Interviewer: The target is bacterial ribosome-binding factor A, which helps the small ribosomal subunit mature. The site is its C-terminal helix and the preceding loop, where a 69-residue minibinder with two helices is modeled.

The target sequence is MSQARASRVADQIQRELALIFQREMKDPRLGLATVSAVEVSSDLQNAKVFMTFLGKDEQEEIDEALEVVRGAAGFLRSQLAKEIRMRSVPSLRFFYDKSIQEGQRMSSLIDEAVSADKKNNS

The starting binder, our first template, is SYAVRLAIELVEAWGEEISRRITRAGRSQLERGFSPELVLKYVNSQVEKFAREVRKFLDRVARKIRAAQ

Modelled complex:
Amino acid sequence: MSQARASRVADQIQRELALIFQREMKDPRLGLATVSAVEVSSDLQNAKVFMTFLGKDEQEEIDEALEVVRGAAGFLRSQLAKEIRMRSVPSLRFFYDKSIQEGQRMSSLIDEAVSADKKNNS
Amino acid sequence: SYAVRLAIELVEAWGEEISRRITRAGRSQLERGFSPELVLKYVNSQVEKFAREVRKFLDRVARKIRAAQ
Repeated sequence: MSQARASRVADQIQRELALIFQREMKDPRLGLATVSAVEVSSDLQNAKVFMTFLGKDEQEEIDEALEVVRGAAGFLRSQLAKEIRMRSVPSLRFFYDKSIQEGQRMSSLIDEAVSADKKNNS
Repeated sequence: SYAVRLAIELVEAWGEEISRRITRAGRSQLERGFSPELVLKYVNSQVEKFAREVRKFLDRVARKIRAAQ
């Protein structure tokens, strides 16, 4: 029940933040900021917002764009509060969407599998 | 080998997720009125970055398997 509500709130936040970014955030360091996913805690107090930034490819550029967004978190929450009818709008925390860089974590899983293969083959 | 099977399955799942995110982002940007040229530049950049990451991952897998033999 609370998981379903948290998911519905997350979807609403994602839609509203996309519009707010388009309307309000003109900083060129952002490039074209995209909200790729939102995760809301079960108590509806916190939202993790995952971002990509069109046109930003280097880590330094991504870090800079993310800092711009984080610096605007209070403003974005205030704008969100105007659009969402909730007693308390979740606090927003912003993260870069690292799904493309998954390979390093996957390499660790392969280490375990290689070790298992070597043991079983001996 | 379990390591090779796992690597293939991971790349498959990884590619499905990345494709979904890239196309969703591209569609969203077009709907928000971003220029098609800029959106395509973003999509191409993400595809190239992903291809590079997959090659690095597979190279590491190959080296790990060879070193273990």

How should we read the results?

Designer: Every structure is a model, and every effect on binding is an estimate with no experimental test behind it. Each trial is compared with the template, the best design so far.

Interviewer: What does L to Q at binder position 38 do?

Designer: L38, on helix 2, only grazes target L32. The mutation is predicted to be neutral, so the template stays. Glutamine finds no lasting contact, and there was probably little to lose.

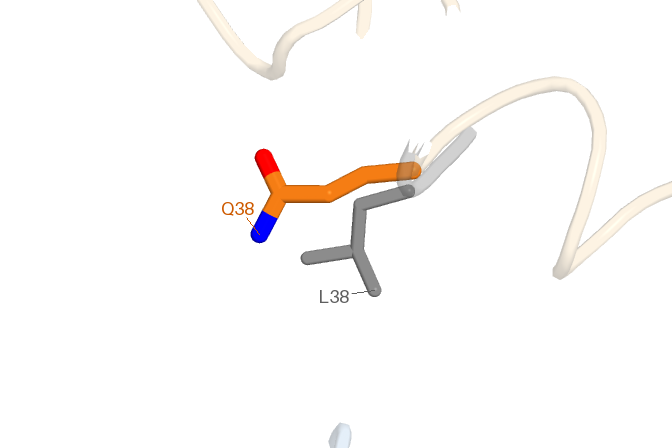
L to Q at position 38, with the old binder overlaid on the new pose, the old side chain gray and the new one orange; target residues, blue in these close-ups, are too distant to appear here. Here and below, any dashes link polar atoms that lie close in one sampled model; the text counts only contacts that most of the models share.

Interviewer: And F to T at position 57?

Designer: F57, on helix 2, lies against target G103, M106 and I110. The variant is a poorer predicted binder, and it cannot be placed reliably on the target. Glycine leaves room on a helix surface, which a phenyl ring can likely fill and a small threonine cannot.

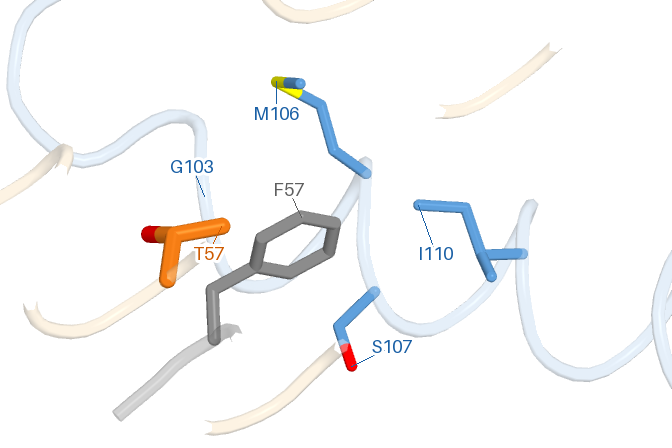
F to T at position 57, with target G103, M106, S107 and I110.

Interviewer: What about R to T at position 21?

Designer: R21, on helix 1, touches D97 and S99 in the target loop, forming a salt bridge with D97. Threonine is predicted to diminish binding. Its contacts are uncertain, but a short, uncharged side chain cannot keep that bridge, which may explain the loss.

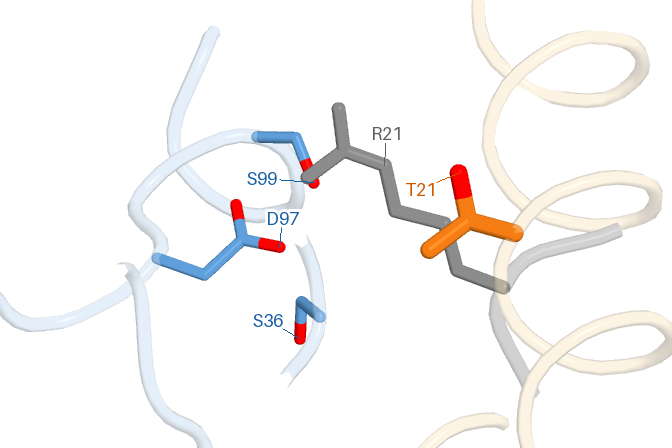
R to T at position 21, with target S36, D97 and S99.

Interviewer: How does V to E at position 61 fare?

Designer: V61, on helix 2, rests on target I110. Glutamate is predicted to be tolerated, though it is not carried forward. It still touches I110, and both it and binder K64 hydrogen-bond to target S107. It also sits near the negative charge of target D111, so repulsion may offset the new bonds.

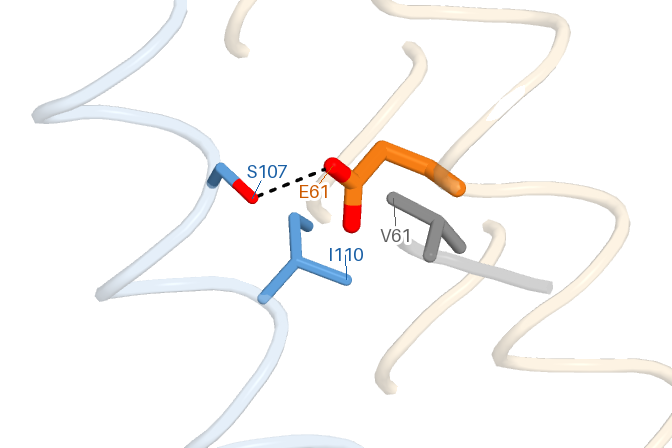
V to E at position 61, with target S107 and I110.

Interviewer: What happens with F to S at position 57?

Designer: This removes the ring covering target G103, M106 and I110, and the modeled interaction gets weaker. No dependable arrangement emerges. Like threonine, serine is presumably too small and polar for that nonpolar patch.

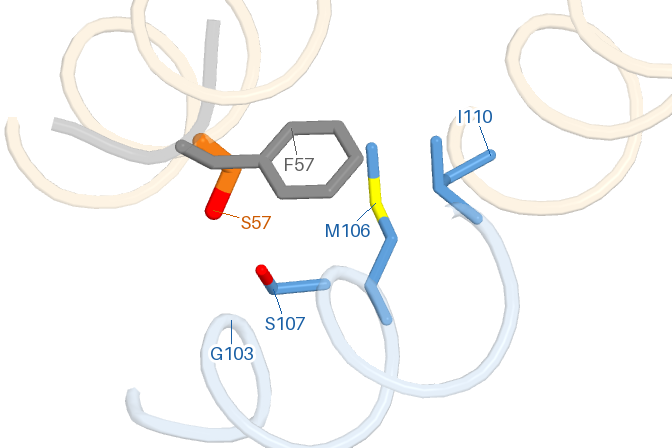
F to S at position 57, with target G103, M106, S107 and I110.

Interviewer: And A to R at position 3?

Designer: A3, early in helix 1, touches target A113 and V114, and its backbone hydrogen-bonds to target D117. The mutation is predicted to be neutral. Arginine contacts target I110 and V114 and forms a salt bridge with D111. Meanwhile binder Y2 loses its bond to D117, and binder L10 loses touch with target L109, so gains and losses may cancel.

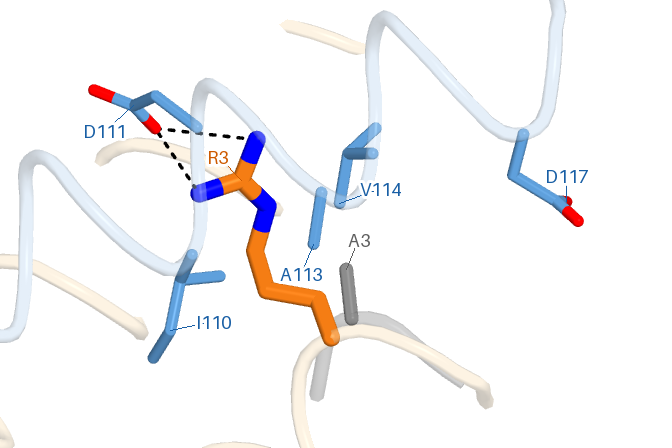
A to R at position 3, with target I110, D111, A113, V114 and D117.

Interviewer: What does K to E at position 49 do?

Designer: K49, on helix 2, leans on target I100. Predicted binding is essentially unchanged. Glutamate keeps the contact, which suggests that it depends on the side chain's carbon stem more than on its charge.

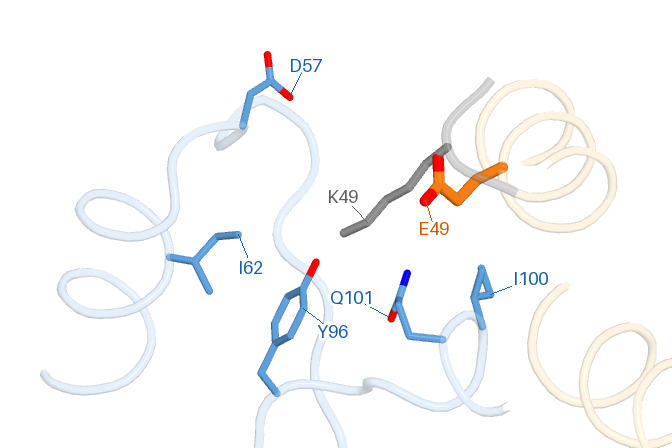
K to E at position 49, with target residues including Y96, I100 and Q101.

Interviewer: How about R to K at position 21?

Designer: The arginine pairs with target D97 and touches S99. Lysine is predicted to be tolerated, and the template stands. It keeps the salt bridge, hydrogen-bonds to S99 and touches target S36. A long, positive side chain seems to be what counts.

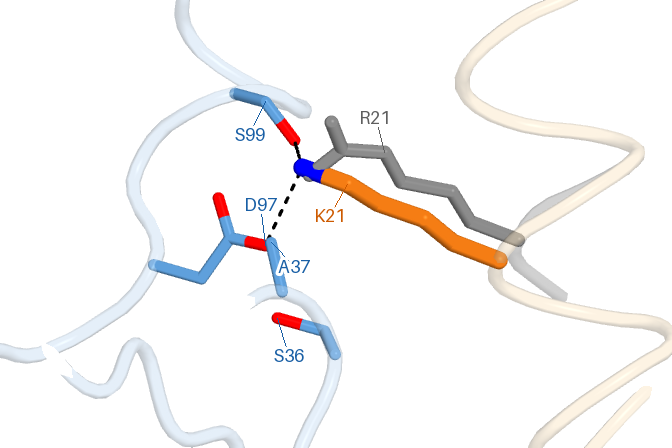
R to K at position 21, with target S36, A37, D97 and S99.

Interviewer: And R to I at position 21?

Designer: The same contacts with target D97 and S99 are at stake. Isoleucine is predicted to be deleterious, and the binder's placement becomes uncertain. Together with threonine and lysine, this suggests that nonpolar bulk cannot replace a charge that reaches D97.

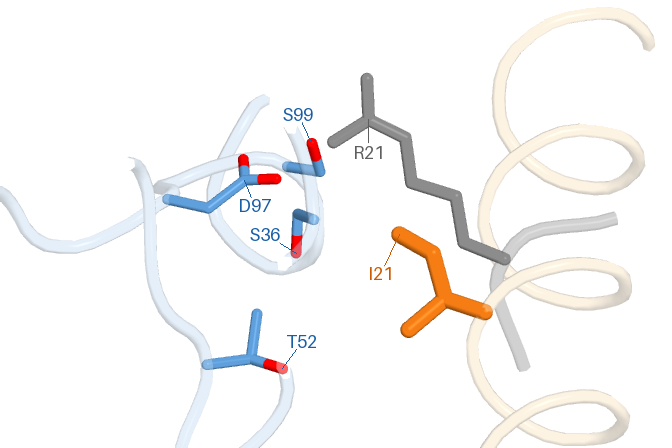
R to I at position 21, with target S36, T52, D97 and S99.

Interviewer: What comes of E to D at position 53?

Designer: E53, on helix 2, lies against target I100. Aspartate is predicted to be damaging, with no trustworthy pose to inspect. The charge is the same, so the likely cause is the missing methylene, which shortens the reach and makes the residue less suited to a helix.

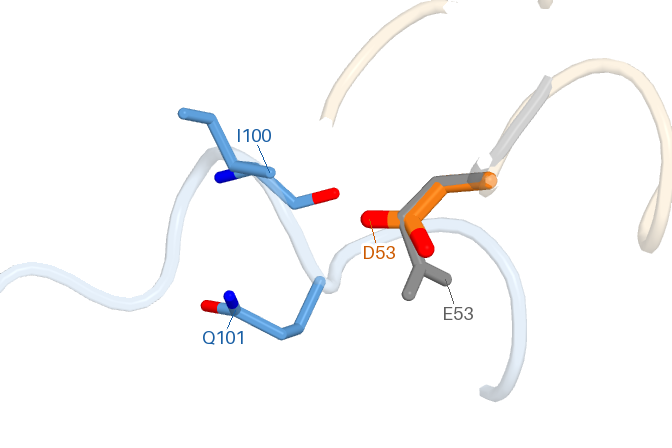
E to D at position 53, overlaid on the earlier design's pose, with target I100 and Q101.

Interviewer: And Y to K at position 2?

Designer: Y2, on helix 1, touches target A113 and bonds to target D117 through its backbone. The mutation is predicted to be neutral, so the starting design remains the template. Lysine loses the A113 contact but keeps the backbone bond, implying that the ring adds little.

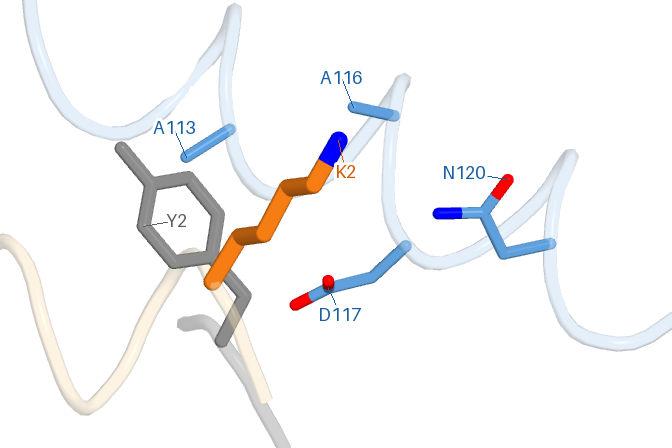
Y to K at position 2, with target A113, A116, D117 and N120.

Interviewer: What about S to L at position 28?

Designer: S28, on helix 1, has no consistent contact with the target. The variant is a far better predicted binder and becomes the template. Leucine settles against Q14 and R15, on a helix near the target's N terminus. Nearby, binder R24 now touches target D11, and binder R32 hydrogen-bonds to the R15 backbone. Leucine probably covers the carbon stems of Q14 and R15, anchoring the binder at a second patch.

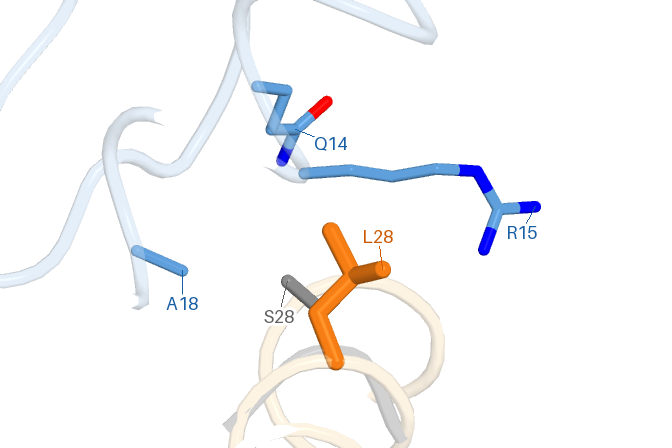
S to L at position 28, with the old binder overlaid on the new pose beside target Q14, R15 and A18.

Interviewer: How does F to N at position 57 fare on that template?

Designer: F57 still covers target G103, M106 and I110. With asparagine the modeled interaction gets much weaker, and the binder has no well-defined position. As with threonine and serine, a smaller polar residue apparently cannot stand in for the ring, so F57 stays.

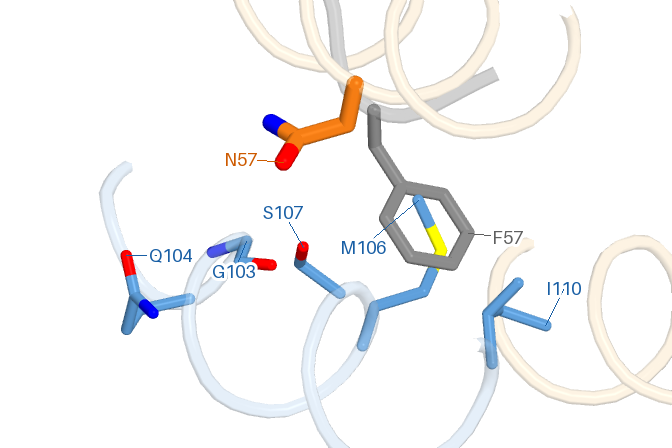
F to N at position 57, with target G103, Q104, M106, S107 and I110.

Interviewer: And Q to L at position 46?

Designer: Q46, on helix 2, touches target I100. Leucine is predicted to be strongly deleterious and is not kept. Yet it still touches I100, while binder R21 regains a contact with target S99 and binder K49 gains a hydrogen bond to target Y96. These contacts do not explain the drop.

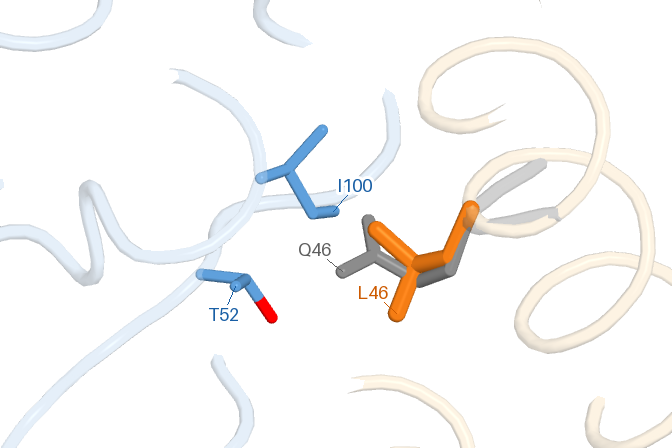
Q to L at position 46, with target T52 and I100.

Interviewer: What does F to Y at position 34 do?

Designer: F34, in the loop between the binder's helices, rests against target Q22 and L32. Tyrosine is predicted to boost binding and joins L28 in the template. It keeps both contacts, touches target A18 and hydrogen-bonds to that residue's backbone. The added hydroxyl likely supplies a polar anchor without sacrificing the ring's fit.

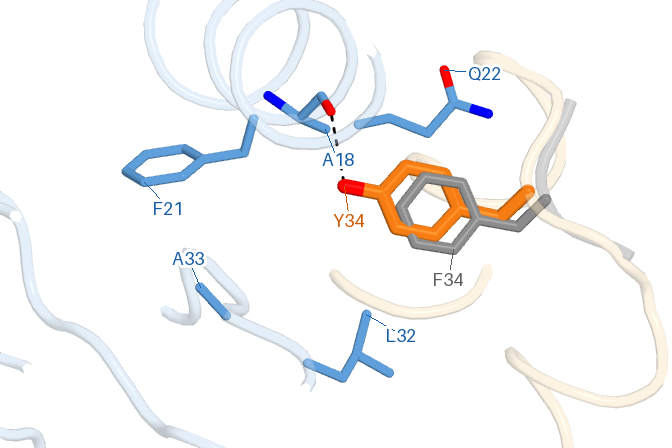
F to Y at position 34, with target A18, F21, Q22, L32 and A33.

Interviewer: And R to A at position 32?

Designer: Binder R32, on helix 1, touches target R15 and L19, bonds to the R15 backbone and forms a salt bridge with target E16. Its charge also lies near that of R15. Alanine is predicted to be beneficial and is carried forward. It fits against target A18 and L19, while binder Y34 leaves A18 and bonds to the backbone of target Q22 instead. Relief of repulsion and a close nonpolar fit may outweigh the lost polar contacts.

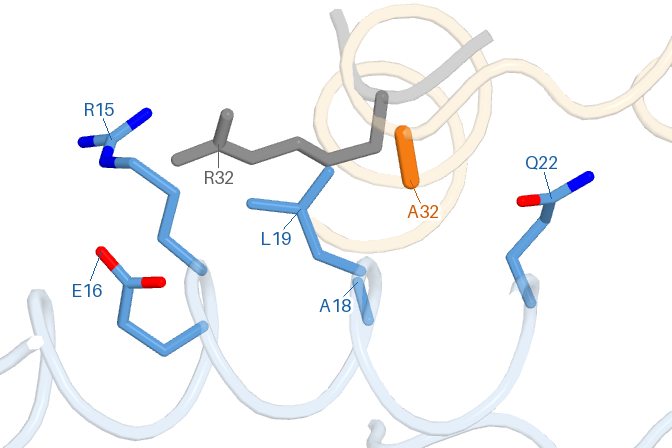
R to A at position 32, with target R15, E16, A18, L19 and Q22.

Interviewer: Which design ranks best overall?

Designer: The one combining S to L at position 28, F to Y at position 34 and R to A at position 32. It is a far better predicted binder than the start, and its interface is modeled with confidence.

Its sequence is SYAVRLAIELVEAWGEEISRRITRAGRLQLEAGYSPELVLKYVNSQVEKFAREVRKFLDRVARKIRAAQ

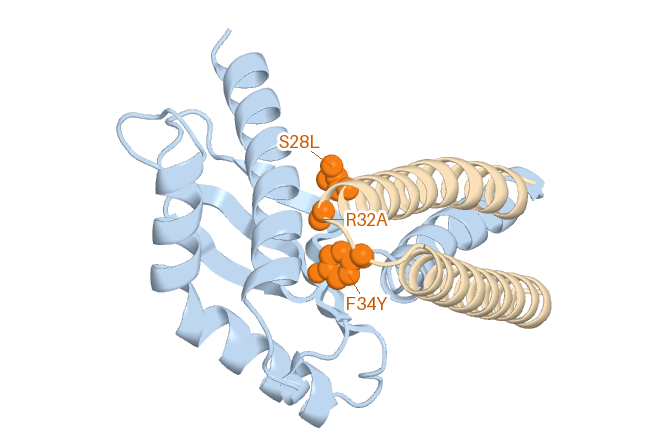
The whole final complex, with the target pale blue, the binder pale orange and the changed side chains L28, A32 and Y34 as orange spheres.

Interviewer: So what does this target want from a binder?

Designer: The predictions favor a nonpolar face along the target's C-terminal helix, with a large ring at binder position 57 over target G103, M106 and I110. Binder L6, L10 and W14 also line that helix, though no trial varies them. At the target loop, they favor arginine or lysine at position 21 to pair with D97, and glutamine at 46 and glutamate at 53 beside I100. Along the target helix from Q14 to Q22, they favor leucine at binder position 28, a small alanine at 32 and tyrosine at 34.

Binder positions 2, 3, 38, 49 and 61 each accept the one replacement tried. The predictions argue against small polar residues at 57, shorter uncharged ones at 21, aspartate at 53 and leucine at 46.